# Substitutions at the interface of a minibinder and a PAS domain protein

Target, a PAS domain S-box-containing protein from Desulfallas thermosapovorans (possibly a single domain of it): MVADFLELPVNSIIGRHVKEFFPATGILDVLRDGIPQLGRRLKLKGGTYITNRNPIRINGEILGAVAVFHDITNLQVLINELHSENERVRELQERLQTILELSTDGVIAVNKNYIITMVNQAFASLLNKKASDLIGRNVYDCYPNPQFPRVMEKGVPEYGYIMNVNGHDIVANRVPIKKGDEIVGALGVVAFKNVNDLYALAKKGGQAPGGVGLLRGRA

Starting binder, 63 residues: MIVLVVFDDKRRVRVVYIGNGRLEPTDGFEPFVENLPYPDLTSEEIRKQVRATVEKDIRQFEV

A model of the two together, with the target as the first chain:
């Protein structure tokens, strides 16, 4: 066990053999071979330390060794908190991916350079592609008329807009993705895969919602 | 920051310095050099080298 020398008066430590306080110390190895020992972790009363052990050389001769101990307790706490935060972020990302892949609605997101940052298989299937083949690509290279510039420029959601994706007429919702006041991308969600579901609703109720653009709305 | 110095002569603790990681120009790492068996070296030369070693460590740790 490392001795509790931090609680001892300095004058009671001076003159005593270093192994009385650090039985397994590497400082004596540095005296013998002159090879520094850097970044060695140890626990002392009061915290966690990094120790560096270096030879004292004059004219190439090793006369002694110095150990410098840096208290890294606060740094270690910060590292553990960052690691825990990263684990929570990763878990949330996995959960979101699962939700996206269980959805029957198509989902696609782009950044401000129109690079696809998120897409589920339901959307990718409209393009006869795997979702993994679309991530990282420019959306304009994947299908014509993605219609994201209006949402990005105006910063206002678009709901119930009818559009064509790879020969399929769909009802799309598009919303800006914001970081503070800055628009950093856009999200698209396909509300209906095709117009046939709308026709079925109209026949059942005897009401015609109207033609193209019938699902318009801001709120 | 803790500094501990051992010399080859008896492997005894010669210096214990406890500080905040900044060295004042007057920090001499007392009392580490009296009666060392290095007749070609002054205590000032040895103390200077110890201080230089610690200062290098502080710079490397902070960067």
């Amino acid at each position: 066990m490392v001795a509790d020398f931090l609680e001892l008066p300095v004058n009671s430590i001076i003159g005593r053999h270093v192994k009385e306080f650090f039985p397994a110390t590497g400082i004596l190895d540095v005296l013998r071979d002159g090879i520094p020992q850097l970044g060695r972790r140890l626990k002392l009363k009061g915290g966690t330390y990094i120790t560096n052990r270096n030879p004292i050389r004059i004219n190439g001769e090793i006369l002694g060794a110095v150990a410098v101990f840096h208290d890294i307790t606060n740094l270690q706490v910060l590292i553990n908190e960052l690691h825990s935060e990263n684990e929570r972020v990763r878990e949330l990302q996995e959960r979101l991916q699962t939700i996206l892949e269980l959805s029957t609605d198509g989902v696609i997101a782009v950044n401000k350079n129109y690079i696809i940052t998120m897409v589920n298989q339901a959307f990718a299937s409209l393009l006869n592609k795997k979702a993994s083949d679309l991530i990282g690509r420019n959306v304009y290279d994947c299908y014509p008329n993605p219609q994201f510039p209006r949402v990005m420029e105006k910063g206002v959601p678009e709901y119930g807009y009818i559009m064509n994706v790879n020969g399929h007429d769909i009802v799309a919702n598009r919303v800006p993705i914001k970081k503070g006041d800055e628009i950093v991308g856009a999200l698209g969600v396909v509300a209906f895969k095709n117009v046939n579901d709308l026709y079925a609703l109209a026949k059942k109720g005897g009401q015609a919602p109207g033609g193209v653009g019938l699902l318009r709305g801001r709120a | 920051m803790i500094v501990l110095v051992v010399f080859d002569d008896k492997r005894r603790v010669r210096v214990v310095y406890i500080g905040n990681g900044r060295l004042e120009p007057t920090d001499g790492f007392e009392p580490f050099v009296e009666n060392l068996p290095y007749p070609d070296l002054t205590s000032e030369e040895i103390r200077k080298q110890v201080r230089a070693t610690v200062e290098k460590d502080i710079r490397q740790f902070e960067v």

## The binding site

The binder's first strand formed backbone hydrogen bonds with target Leu63, Ala65, Ala67 and Phe69. Its helix lay across the target's sheet, meeting Asn52, Asn54, Ile56, Ile58, Val66, Val68 and His70. All structures and binding outcomes here were computed by a predictive model, and none was measured experimentally. Each mutant was built on and compared with the baseline, the best design up to that point.

## The binder's strands

L4E replaced a first-strand leucine that touched target Phe22 and Phe69 and formed a backbone hydrogen bond with Ala67. Predicted affinity increased, and this mutant became the baseline. Binder Glu4 kept the backbone bond but gave up the aromatic contacts, while binder Arg12 gained a contact with target His17. These changes did not readily explain the benefit.

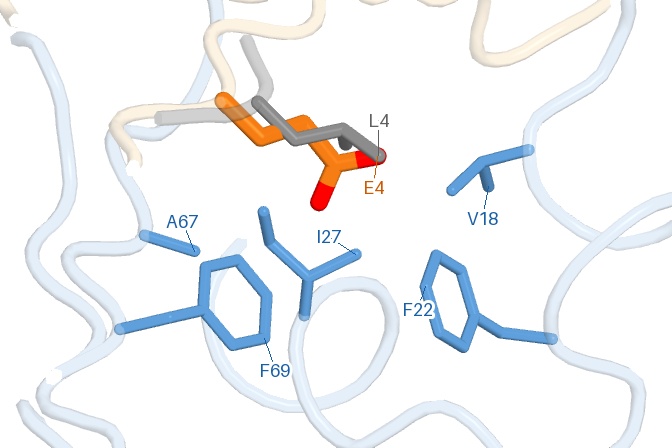
L4E beside target Val18, Phe22, Ile27, Ala67 and Phe69, with the old side chain gray, the new one orange and target residues blue. Only one of the repeated predictions is pictured each time, with dashes for its possible hydrogen bonds; a bond that most other predictions lack is treated as absent in the text.

V15R and Y17F were combined in the second strand. Binder Val15 had rested on target Ile13 and Val18 and paired with the backbone of Gly15 and Arg16, whereas binder Tyr17 only grazed target Ile14. The pair was predicted to destabilize the complex severely. The arginine merely brushed target Ile14, suggesting that a long, charged side chain fitted poorly between aliphatic residues, although V15R was not tested alone.

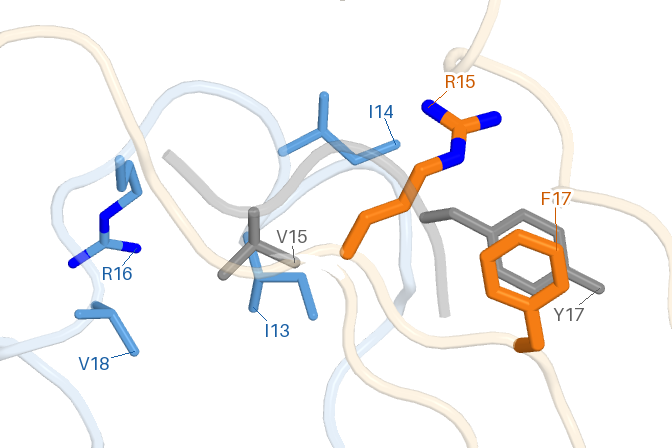
V15R and Y17F with target Ile13, Ile14, Arg16 and Val18.

Farther along that strand, I18Y replaced an isoleucine lying against target Val10 and Ile13. Predicted affinity decreased. The tyrosine found no lasting contact, probably because its large, polar-tipped ring could not settle on this small hydrophobic patch.

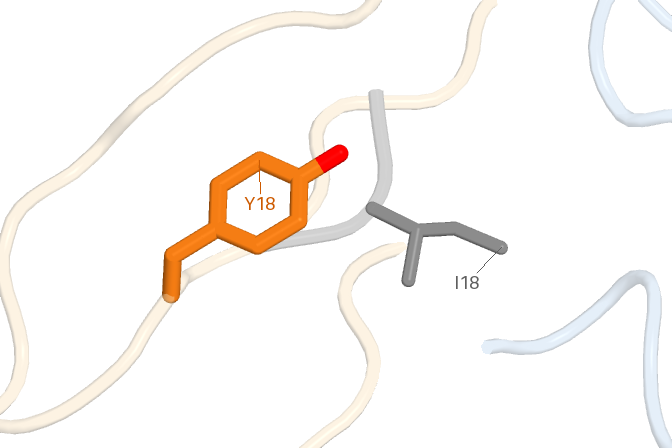
I18Y, with the old binder laid onto the new pose and no target residues drawn.

## Loop and helix contacts

F32I altered a binder loop residue that contacted target Ile14 and Gly15. The substitution was predicted to be damaging. Isoleucine still reached target Ile14 but not Gly15, perhaps because a branched side chain covered the exposed glycine backbone less well than a flat ring.

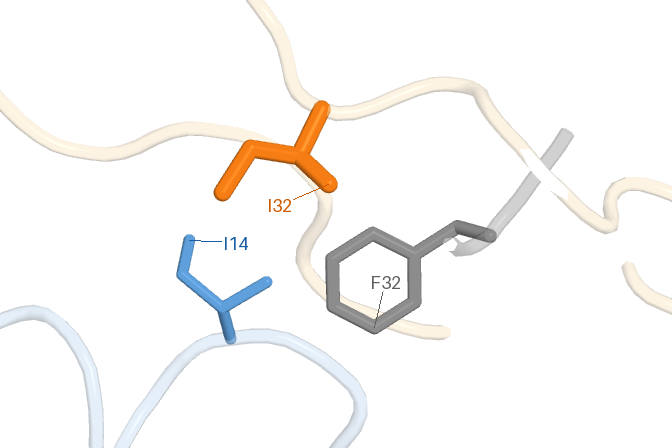
F32I and target Ile14, with the old binder laid onto the new pose.

In the binder's helix, V54A shortened a residue in marginal contact with target Val68. A large decrease in predicted affinity followed. Alanine still skimmed target Val66 and Val68, so its direct contacts explained little. Valine may have helped seat the helix against the binder's own strands.

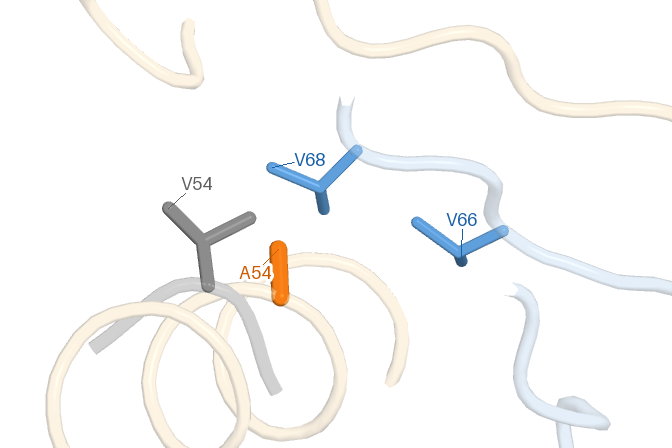
V54A with target Val66 and Val68.

F61N removed a ring on the helix that leaned on target His70 and Ile72. This was predicted to be highly damaging. Asparagine made only glancing contact with target Asn52 and His70, and the small amide probably could not replace the ring's broad packing surface.

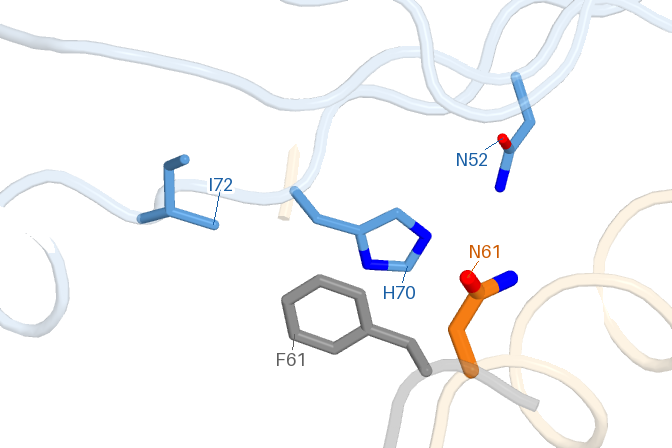
F61N with target Asn52, His70 and Ile72.

## The strands and their flanking contacts

E4I returned a hydrophobic side chain to binder position 4, where glutamate formed a backbone bond with target Ala67. Predicted affinity decreased. The binder shifted, the isoleucine met target Val68, and binder Val13 lost its backbone bond to target Val18. Since both leucine and isoleucine fared worse than glutamate, hydrophobicity appeared to offer no advantage here.

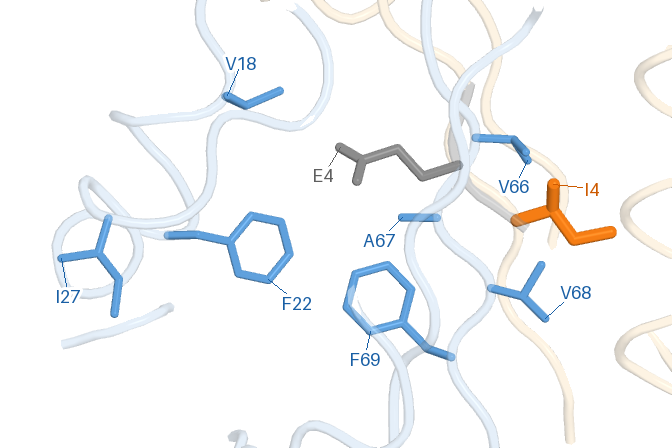
E4I among target Val18, Phe22, Ile27 and Val66 to Phe69.

R14F was paired with I18Y in the second strand, where binder Arg14 touched target Gly15 and Arg16 and binder Ile18 touched target Val10 and Ile13. Together they were predicted to destabilize the complex. The phenylalanine formed backbone bonds with target Gly15 and Arg16 and contacted Arg16, His17, Val18 and Leu28, while the tyrosine met target Met1. Binder Val13, however, lost target Val18 and Leu28, so the new contacts may largely have displaced existing ones.

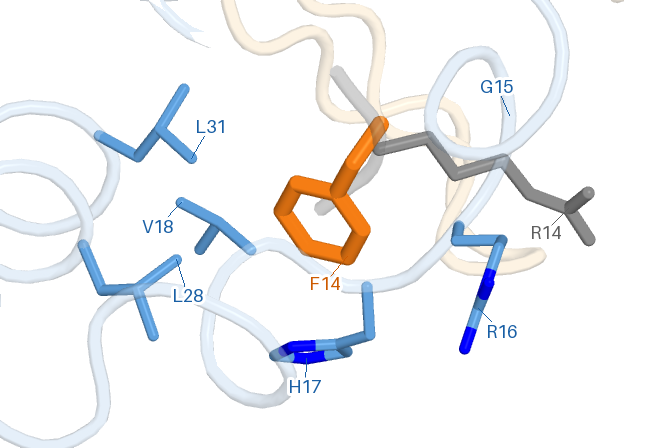
R14F with target Gly15 to Val18, Leu28 and Leu31.

I18T put a smaller, polar residue in place of the isoleucine facing target Val10 and Ile13. The mutant showed a decrease in predicted affinity. Threonine held no steady contact, and the binder moved on the target. Taken with the tyrosine results, this suggested that the patch preferred a medium-sized aliphatic side chain.

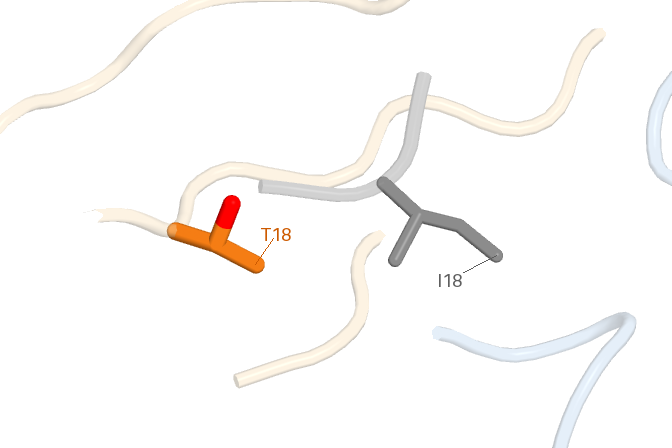
I18T, with the old binder overlaid on the new pose and no target residues drawn.

Y17F and Y38L removed two binder tyrosines. The first lightly touched target Ile14; the second, in a loop, hydrogen-bonded to target Glu61 and lay against it and Leu63. Predicted affinity decreased sharply. In a shifted pose, binder Leu38 left the interface while binder Phe17 met target Val2, Ile13 and Phe22. Loss of the loop's hydrogen bond and ring packing was a plausible cause, but was not isolated.

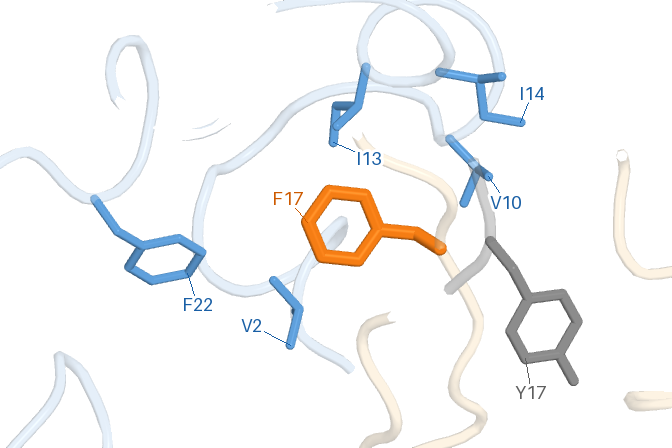
Y17F with target Val2, Val10, Ile13, Ile14 and Phe22.

V5L enlarged a first-strand residue resting on target Val66, and the accompanying Q49L changed a helix residue loosely adjoining target Ile56, Arg57 and Ile58. The combination was predicted to be very damaging. Binder Leu5 retained target Val66 and binder Leu49 engaged both isoleucines, but binder Val3 and Val50 lost target Val68 and Val66, respectively. Added bulk may have disturbed the fit of the neighboring residues.

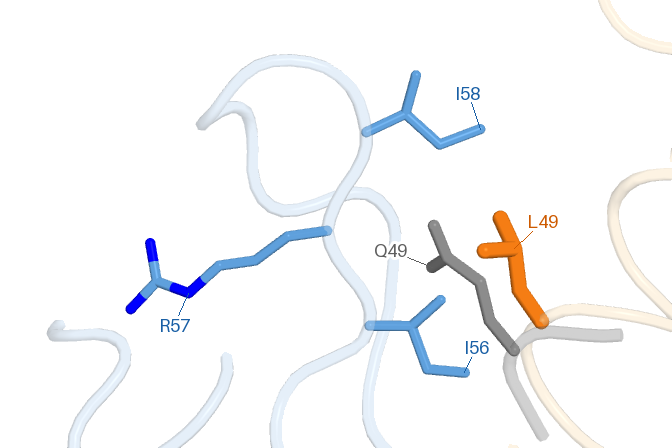
Q49L with target Ile56, Arg57 and Ile58.

E4R reversed the charge of the residue paired with target Ala67, and came with Y17F at the edge of target Ile14. The substitutions were predicted to destabilize the complex greatly. No reliable binding arrangement emerged, so contacts could not be assigned. A positive charge at binder position 4 may have been unfavorable.

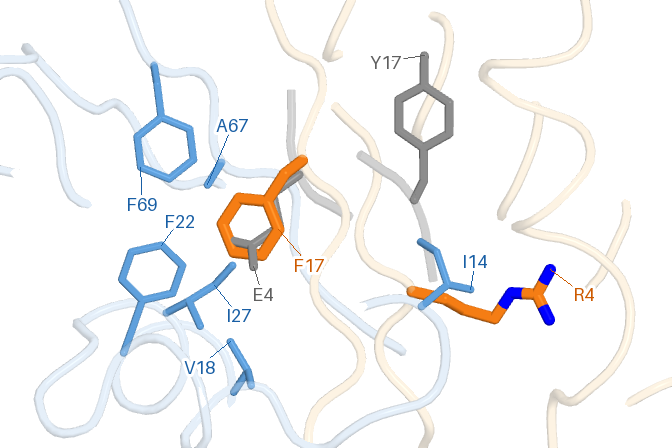
E4R and Y17F laid onto the earlier design's pose, with target Ile14, Val18, Phe22, Ile27, Ala67 and Phe69.

## The target's sheet face and its Ile14 to His17 loop

F32N and D57I were introduced together. The loop phenylalanine had covered target Ile14 and Gly15, and the helix aspartate had hydrogen-bonded to target Asn52 and His70 while touching Val68. The pair was predicted to be advantageous and joined L4E in the baseline. Binder Asn32 kept target Ile14, and binder Ile57 traded the hydrogen bonds for packing against target Asn52, Arg53, Asn54, Val66 and Val68. Covering the valines with a nonpolar side chain may have been more favorable than burying a carboxylate, though neither substitution was tested separately.

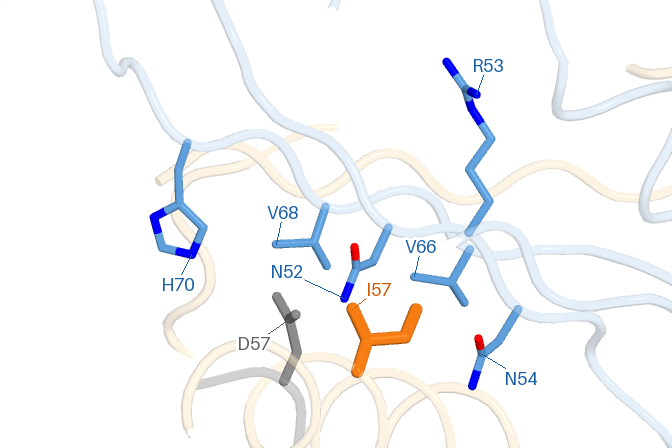
D57I with target Asn52, Arg53, Asn54, Val66, Val68 and His70.

R14F was then made alone, replacing an arginine that lay on target Gly15. Predicted affinity decreased steeply. This time phenylalanine made no persistent contact, and binder Arg12 and Val13 lost their hydrogen bonds to target Gly15 and His17, respectively. In both mutants carrying it, the ring seemed to unsettle its neighbors' hold on the target.

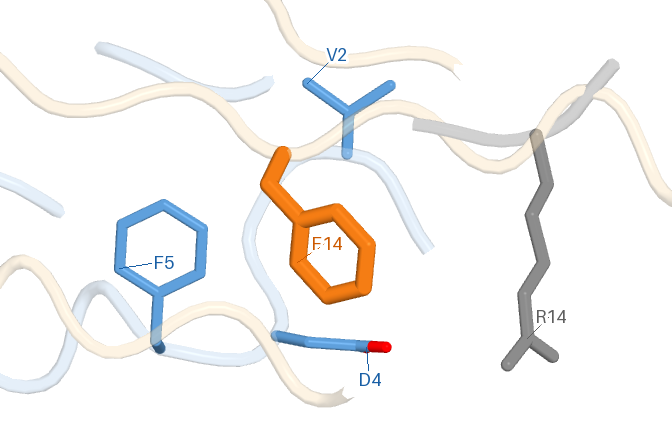
R14F with target Val2, Asp4 and Phe5, the old binder laid onto the new pose.

Y17F by itself removed the hydroxyl from the binder ring that grazed target Ile14. It was predicted to be tolerated, with essentially no change, and the baseline was kept. Phenylalanine made the same faint contact, implying that the hydroxyl mattered little. The earlier losses involving Y17F therefore probably arose from its partner substitutions, although those mutants had a different baseline.

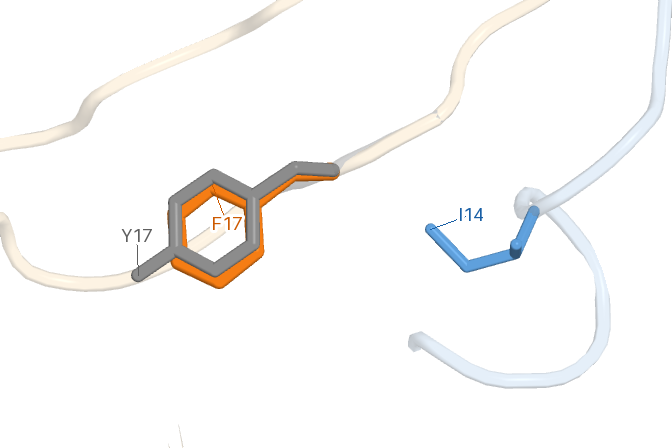
Y17F with target Ile14.

## The interface as a whole

The best design carried L4E, F32N and D57I, and showed a large increase in predicted affinity over the start, with a confidently modelled interface.

Final binder: MIVEVVFDDKRRVRVVYIGNGRLEPTDGFEPNVENLPYPDLTSEEIRKQVRATVEKIIRQFEV

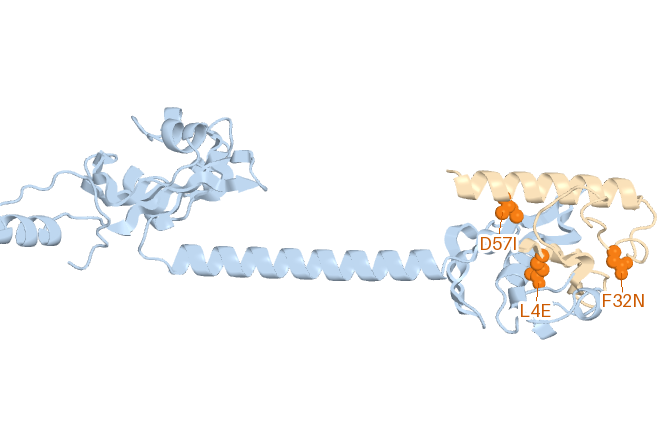
The final complex, with the target pale blue, the binder pale orange and side chains differing from the start as orange spheres.

The predictions favored a binder that made backbone hydrogen bonds with two stretches of the target: binder positions 2, 4, 6 and 8 with target Leu63 to Phe69, and positions 13 and 15 with target Gly15 to Val18. Along these binder strands, they preferred glutamate to leucine or isoleucine at 4, arginine to phenylalanine at 14, and aliphatic side chains at 18 and probably 15. On the helix, they favored valine at 54 and an aromatic ring at 61 against target His70. Isoleucine at 57 over the target's sheet was favored in combination with asparagine at 32.

The predictions argued against tyrosine or threonine at binder position 18, isoleucine at 32, and smaller side chains at 54 or 61. Less certainly, because they appeared only in paired substitutions, they also disfavored arginine at 4 or 15, loss of the tyrosine at 38, and leucines at 5 and 49 together.